Interviewer: An arginine sits on a helix of the target, amid glutamates and hydrophobic side chains. That target is cytochrome b-c1 complex subunit 6 from Onchocercidae, and the binder is a nanobody.

Target sequence: MMGDNDEVETQPLTVDEEEVMDSLIKFREECIAHTGKWKKLLDECTERVNSKAKTKESCHYEMVDYIQALDHCAMPKAFAALK

Starting binder: EVQLVESGGGLVQPGGSLRLSCAASGRTLRGYVVAWFRQAPGQEREFVAGIVWQFDYTLYADSVRGRFTNSRDNSKNTLYLQMNSLRAEDTAVYYCAAYLLLRARDPDDRSNYSYWGQGTLVTVSS

Modelled complex:
Amino acid sequence: MMGDNDEVETQPLTVDEEEVMDSLIKFREECIAHTGKWKKLLDECTERVNSKAKTKESCHYEMVDYIQALDHCAMPKAFAALK
Amino acid sequence: EVQLVESGGGLVQPGGSLRLSCAASGRTLRGYVVAWFRQAPGQEREFVAGIVWQFDYTLYADSVRGRFTNSRDNSKNTLYLQMNSLRAEDTAVYYCAAYLLLRARDPDDRSNYSYWGQGTLVTVSS
């Protein structure tokens, strides 16, 4: 009754930032289609800023908003895929 | 862990050009925000340009917009900063920095960055 297999090799070290990020990269790609509104605003800001000789405007709020919108879709999926 | 190594600094005349490189090892940069910061003597480190690696989105400080260009080479895991029309006030140590983009954060805020290179000196002098 003692037939066992010593093939328990390596396990992933932990669910760590790298594993979470690999999952998140995947689902961010899938979620791009749901963020067109925010992407448009970011692109419009980028074009506006780049077209001016001088401006103190930056697009960092639009970038943050885009990533937040993307992760609203992607984060639940990414964590659900980690067990 | 990611390790960042800057290179390409040197002495250049006003109006000249330099290209900085930030080679990353240990991990691919796909999940990171990567940025250039600079520090002149007696000043705090200030944001120069950043990139959200996965989407190739680049942001610039207003003082360098139009003169500096961020670009990535994904196959070499390397960030470049092309600096044109250099001015005396661009003289600084330039640092490459990165953080893992696990939540939306302001890329201008140096406190968000977990990994830093050793810096490369750029001197703009006639």

How does the binder meet that arginine?

Designer: The structures and binding effects here are all computed, and none is measured. Numbering runs sequentially along each chain, without an antibody scheme. The arginine, target R28, hydrogen-bonds to the backbone of L101 in the binder's CDR3 loop. CDR1 reaches target E18 and I25, while CDR2 rests against target L42, M63, I67 and L70. Each mutant is built on the best design so far, and its mutations carry forward only if predicted binding improves.

Interviewer: How would you characterise the impact of R105K with D108Q on the bound state?

Designer: Its predicted stability is essentially unaltered. Neither CDR3 residue starts with a steady contact. K105 now grazes target M63 and V64, and Q108 hydrogen-bonds to target S58 and H60. These additions bring no clear gain, so neither mutation is kept.

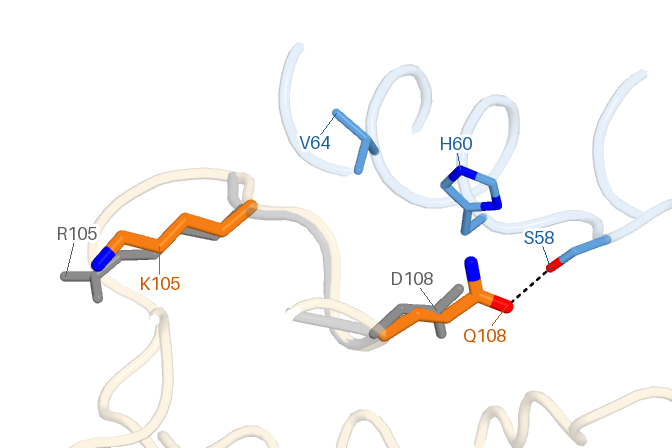
D108Q and R105K near target S58, H60 and V64, with old side chains gray, new ones orange and target residues blue. Throughout, dashed lines are the polar contacts of just the one model drawn; only those that persist from model to model count as bonds in the text.

Interviewer: Is it correct to say that the mutant with L102G and D108N outperforms the best design so far?

Designer: No, it is predicted to underperform badly. Glycine removes the CDR3 side chain lying against target M21, and binder A104 loses target V64 and I67. Position 108 has no lasting contact either way. Lost packing and a floppier loop are plausible causes, though the mutations aren't separated.

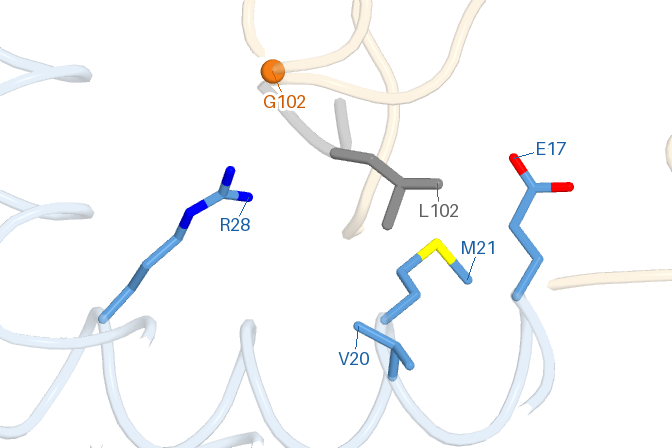
L102G beside target E17, V20, M21 and R28.

Interviewer: What's the verdict on G31L with Y57F?

Designer: Unfavourable, with far weaker predicted binding. G31 in CDR1 originally brushes target M21 and I25, and Y57 in CDR2 packs against target L42 and M63. The mutant can't be placed reliably, so crowding by the new leucine is only a guess.

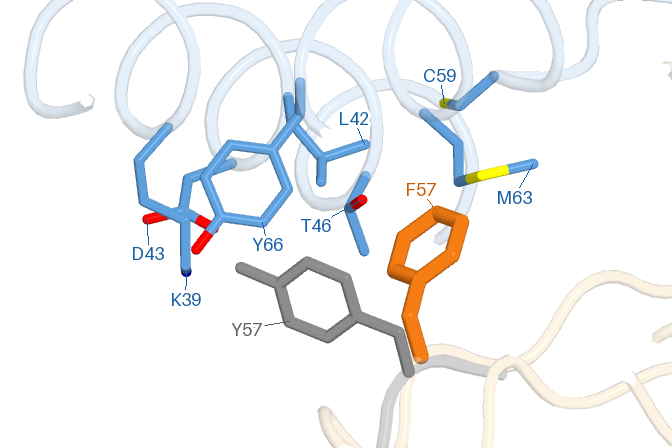
Y57F with target residues including L42, M63 and Y66.

Interviewer: Following L59Y, how does the binder compare with the best design so far?

Designer: It is predicted to bind worse. In CDR2, L59 has no steady partner, and tyrosine only skims target H60. Binder P107 and D108 settle against that histidine, while binder R30 loses target I25. The larger ring may shift how the binder sits.

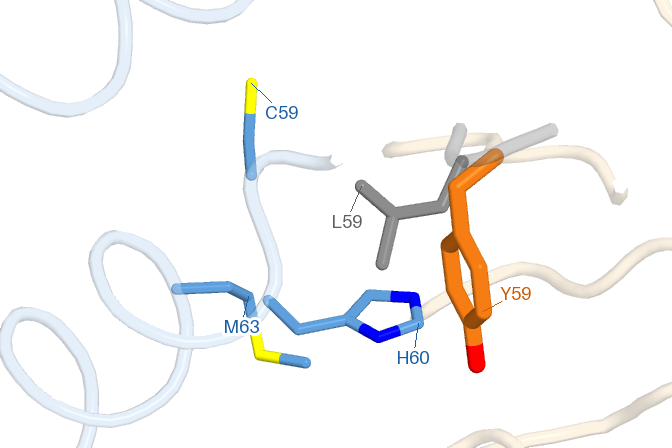
L59Y near target C59, H60 and M63.

Interviewer: Briefly: L102P with D106H, and binding?

Designer: The pair severely impairs predicted binding. Beforehand, L102 rests on target M21 and D106 just reaches target H60; afterwards, no dependable binding arrangement emerges. Proline restricts the backbone and might distort CDR3, but the histidine could contribute too.

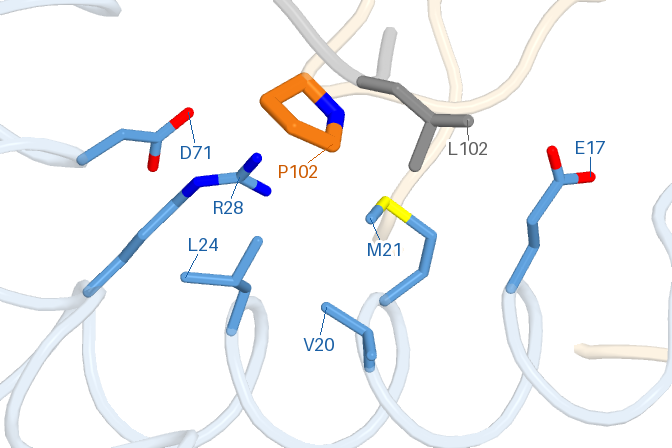
L102P among target residues including E17, V20, M21 and R28.

Interviewer: What do G31I and Q54K do to the bound state?

Designer: It is strongly destabilised in the prediction. Q54 in CDR2 lies against target I25 and hydrogen-bonds to its backbone and to target E29, while G31 lightly touches target M21 and I25. The mutant's placement is uncertain. Lysine may fail to reproduce glutamine's bonds, or isoleucine may not fit where glycine does.

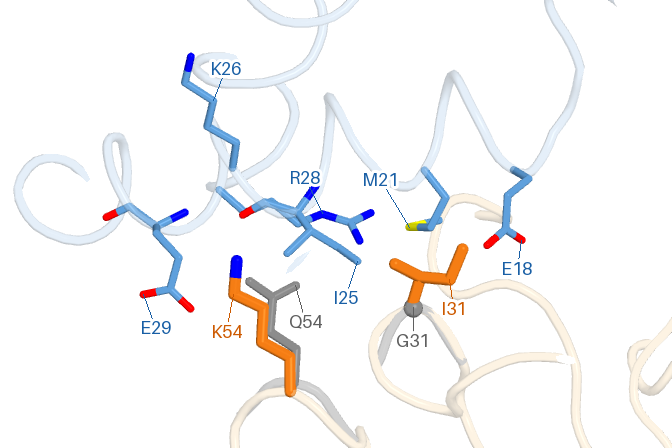
Q54K and G31I, with the mutant laid onto the earlier design's pose, near target M21, I25, R28 and E29.

Interviewer: Does the mutant with F55Y and L101M outperform the best design so far?

Designer: No, its predicted binding is far worse. Y55 keeps phenylalanine's packing against target I67 and L70. M101 keeps target I67 and the backbone bond to target R28, but no longer packs against that arginine. Burying a hydroxyl among hydrophobic residues could be costly, yet these modest contact changes don't explain so large a drop.

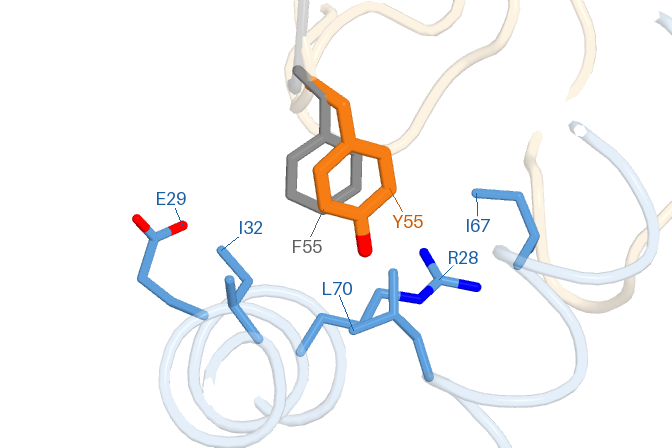
F55Y beside target R28, I32, I67 and L70.

Interviewer: What's the verdict on Y57I with R105K?

Designer: Favourable: predicted binding improves, and both mutations carry forward. Position 57 keeps target L42 and trades target M63 for Y66, while K105 only grazes target M63 and V64. Binder L59 and D108 also engage target H60. A compact, branched side chain may seat CDR2 better on this hydrophobic patch, although Y57I isn't isolated.

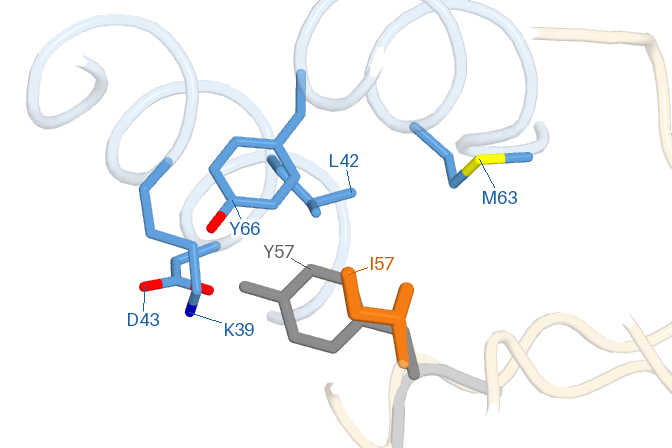
Y57I with target residues including L42, M63 and Y66.

Interviewer: Following P107I and Y115H, how does the binder compare?

Designer: It is predicted to bind better than the best design so far, so both stay. In CDR3, P107 contacts target H60 and M63, whereas I107 contacts just M63. Position 115 has no stable contact before or after. Isoleucine may suit the methionine's nonpolar surface, but the contacts don't establish where the gain arises.

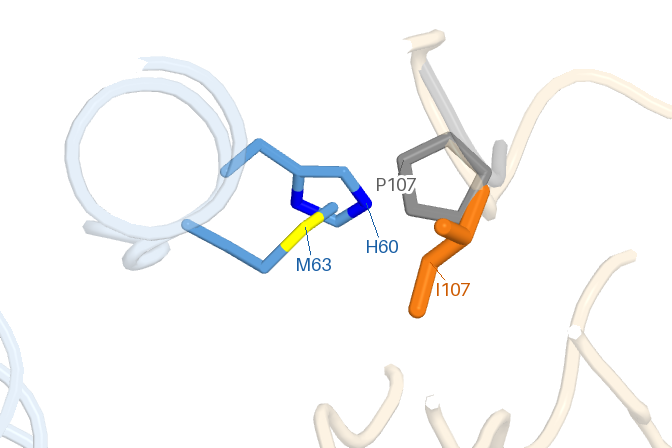
P107I next to target H60 and M63.

Interviewer: Briefly: D108S and binding?

Designer: No appreciable predicted effect. In the best design so far, D108 only brushes target H60, and serine makes no lasting contact. There seems little to lose, and aspartate stays.

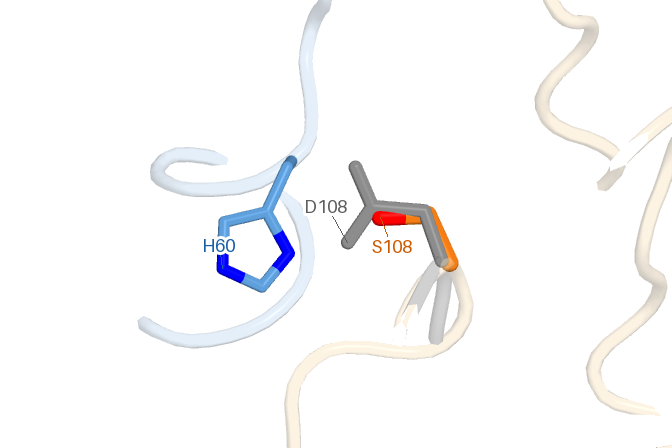
D108S near target H60.

Interviewer: How would you characterise the impact of L100M on the bound state?

Designer: The modelled bound state is stabilised, and M100 is kept. Leucine at this CDR3 position lies against target E17 and M21. Methionine holds those and adds target E18, while binder Y32 gains packing against target M21. Its longer, flexible chain probably follows the helix surface more closely. As the only mutation, it earns the credit.

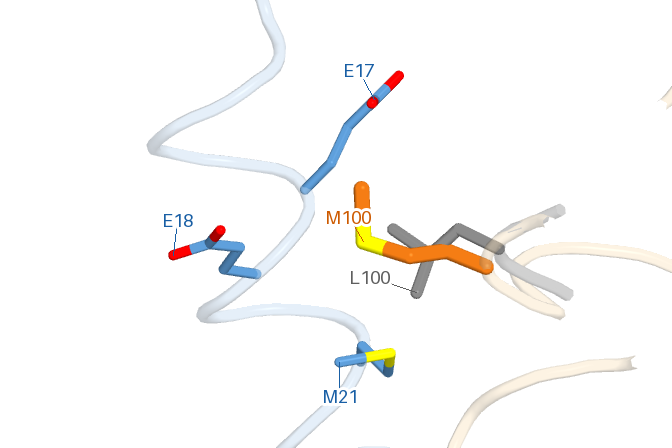
L100M beside target E17, E18 and M21.

Interviewer: Is it correct to say that R30S with D108Q outperforms the best design so far?

Designer: No, predicted performance is on par, so neither is adopted. In CDR1, serine gives up R30's salt bridge to target E29 and most of its contact with target I25. Position 108 swaps packing against target H60 for a hydrogen bond to target S58. The changes could be individually minor, or they could cancel.

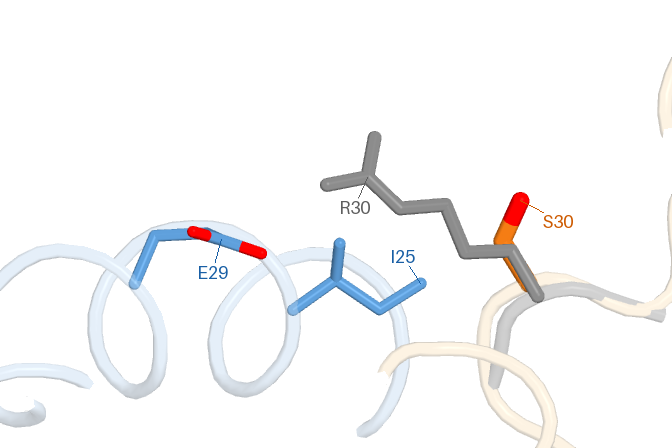
R30S near target I25 and E29.

Interviewer: What's the verdict on K105R with R110P?

Designer: Neutral. Predicted binding is about the same, and neither is kept. Lysine and arginine at 105 both skim target M63 and V64, and position 110 has no steady partner in either form. Since restoring arginine seems harmless, Y57I looks the likelier source of the earlier gain, though R110P clouds that inference.

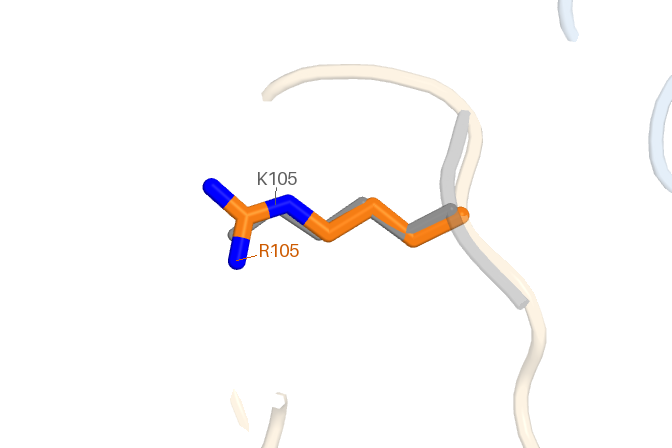
K105R, with no target residue close enough to be drawn.

Interviewer: Following R30W and V52A, how does the binder compare?

Designer: It is expected to bind worse. Tryptophan loses the salt bridge to target E29 and only grazes target M21 and I25. In CDR2, alanine scarcely reaches target M63, which valine packs against, and binder F55 trades target I32 for I67. Either added bulk at 30 or thinner packing at 52 could be responsible.

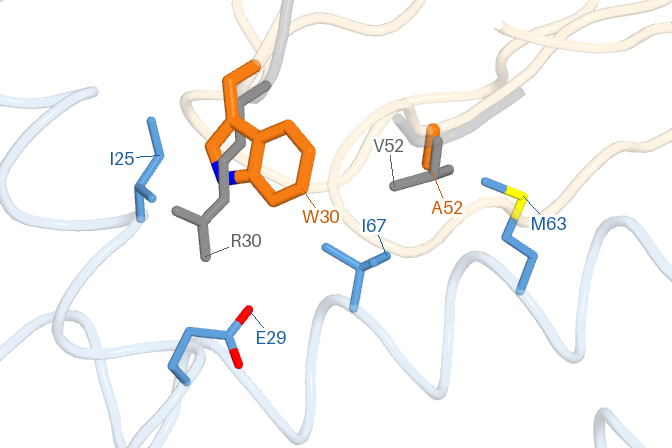
R30W and V52A with target I25, E29, M63 and I67.

Interviewer: Briefly: R27W with L102N, and binding?

Designer: They impair predicted binding. R27 in CDR1 forms salt bridges with target E18 and D22 and leans on target M21; tryptophan holds none of these. L102's packing against target E17, V20 and M21 gives way to asparagine's glancing contacts. Both charge pairing and hydrophobic cover diminish, so either may matter.

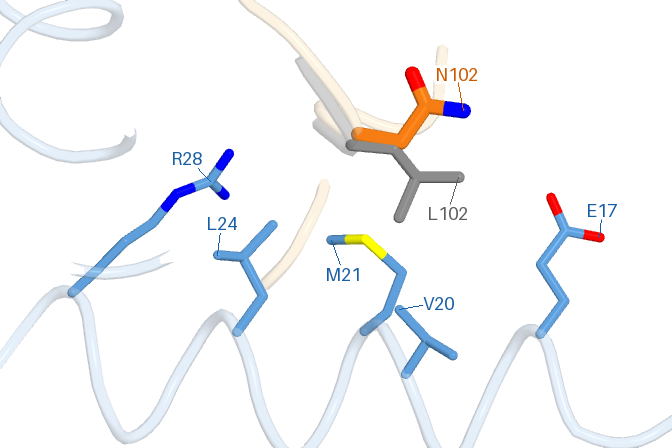
L102N among target E17, V20, M21, L24 and R28.

Interviewer: What impact does R30S alone have on the bound state?

Designer: Its computed stability is about the same, and R30 stays. Again the salt bridge to target E29 disappears and contact with target I25 fades, now with no second mutation to compensate. That bridge appears dispensable, perhaps because pairing the charges barely repays the cost of removing their water.

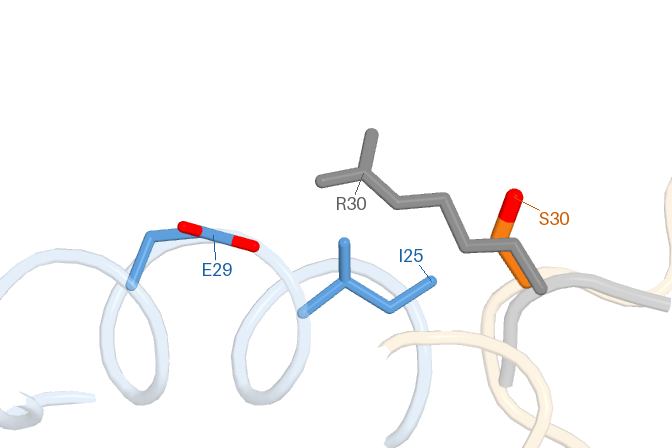
R30S beside target I25 and E29.

Interviewer: Does R27S with I57V outperform the best design so far?

Designer: No, it is predicted to underperform. Serine loses R27's hold on target E18, M21 and D22. V57 keeps target L42 but exchanges target Y66 for M63. Both mutants lacking R27 fare worse, which suggests its charge suits this acidic patch, though each carries another mutation.

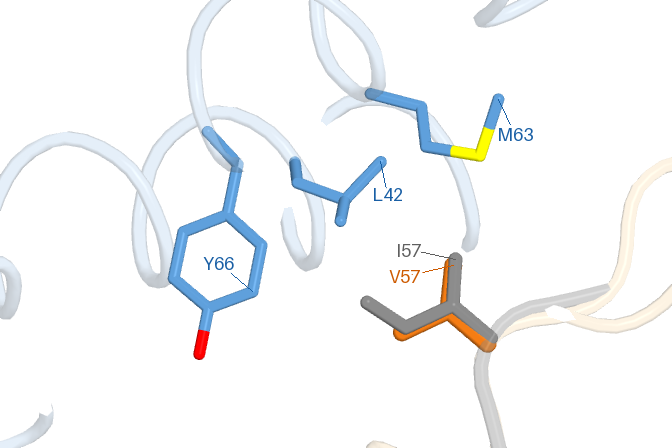
I57V near target L42, M63 and Y66.

Interviewer: What's the verdict on L59Y with D108E?

Designer: Unfavourable, with weaker predicted binding. L59 by now packs against target C59, H60 and M63. Tyrosine gives up M63 but hydrogen-bonds to target S58 and the H60 backbone, while E108 leaves H60 and just brushes S58. Further off, binder Y32, L102 and A104 lose target M21, V20 and Q68 respectively. As with L59Y alone, the ring may gain local contacts at the expense of the wider fit.

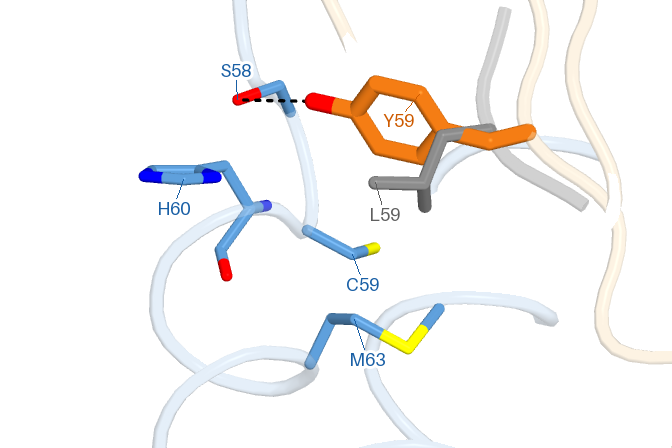
L59Y beside target S58, C59, H60 and M63.

Interviewer: Following Y32V and L101F, how does the binder compare?

Designer: It is predicted to bind far worse. Valine in CDR1 loses Y32's contact with target M21. F101 retains leucine's contacts with target R28 and I67, but binder R27 loses its salt bridge to target D22, and binder V52 loses target M63. The missing ring at 32 or the added ring at 101 may unsettle the surrounding interface.

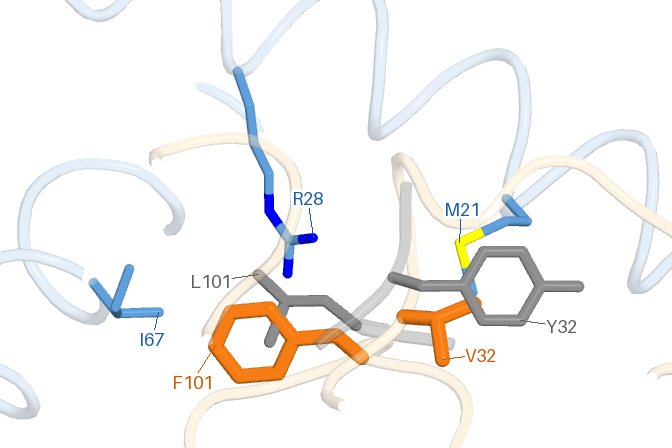
L101F and Y32V with target M21, R28 and I67.

Interviewer: Which design is best overall?

Designer: The one carrying Y57I, L100M, R105K, P107I and Y115H. It is predicted to bind far better than the start, with a confidently modelled interface.

Final binder: EVQLVESGGGLVQPGGSLRLSCAASGRTLRGYVVAWFRQAPGQEREFVAGIVWQFDITLYADSVRGRFTNSRDNSKNTLYLQMNSLRAEDTAVYYCAAYMLLRAKDIDDRSNYSHWGQGTLVTVSS

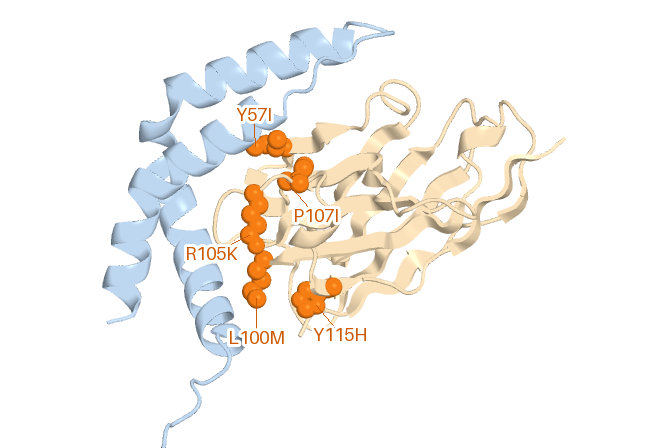
The whole final complex, with the target pale blue, the binder pale orange and side chains that differ from the start as orange spheres.

Interviewer: What does this target want from a binder?

Designer: The predictions favour close hydrophobic packing around target M21 and M63. Binder Y32, M100 and L102 cover the first, with methionine at 100 the only gain traced to a single mutation. Binder V52, L59 and I107 surround the second, and I57 extends that aliphatic surface to target L42 and Y66. Binder F55 and L101 both rest against target R28.

The favoured polar contacts are binder R27 pairing with target E18 and D22, and binder Q54 bonding to target I25 and E29. Binder positions 105 and 108 appear tolerant, and 30 accepts serine.

The predictions argue against tyrosine at binder position 59, even when it adds hydrogen bonds. More tentatively, because the evidence comes from paired mutations, they favour keeping glycine at 31, phenylalanine at 55 and leucine at 101 and 102, and avoiding smaller side chains at 32 and 52 or the loss of positive charge at 27.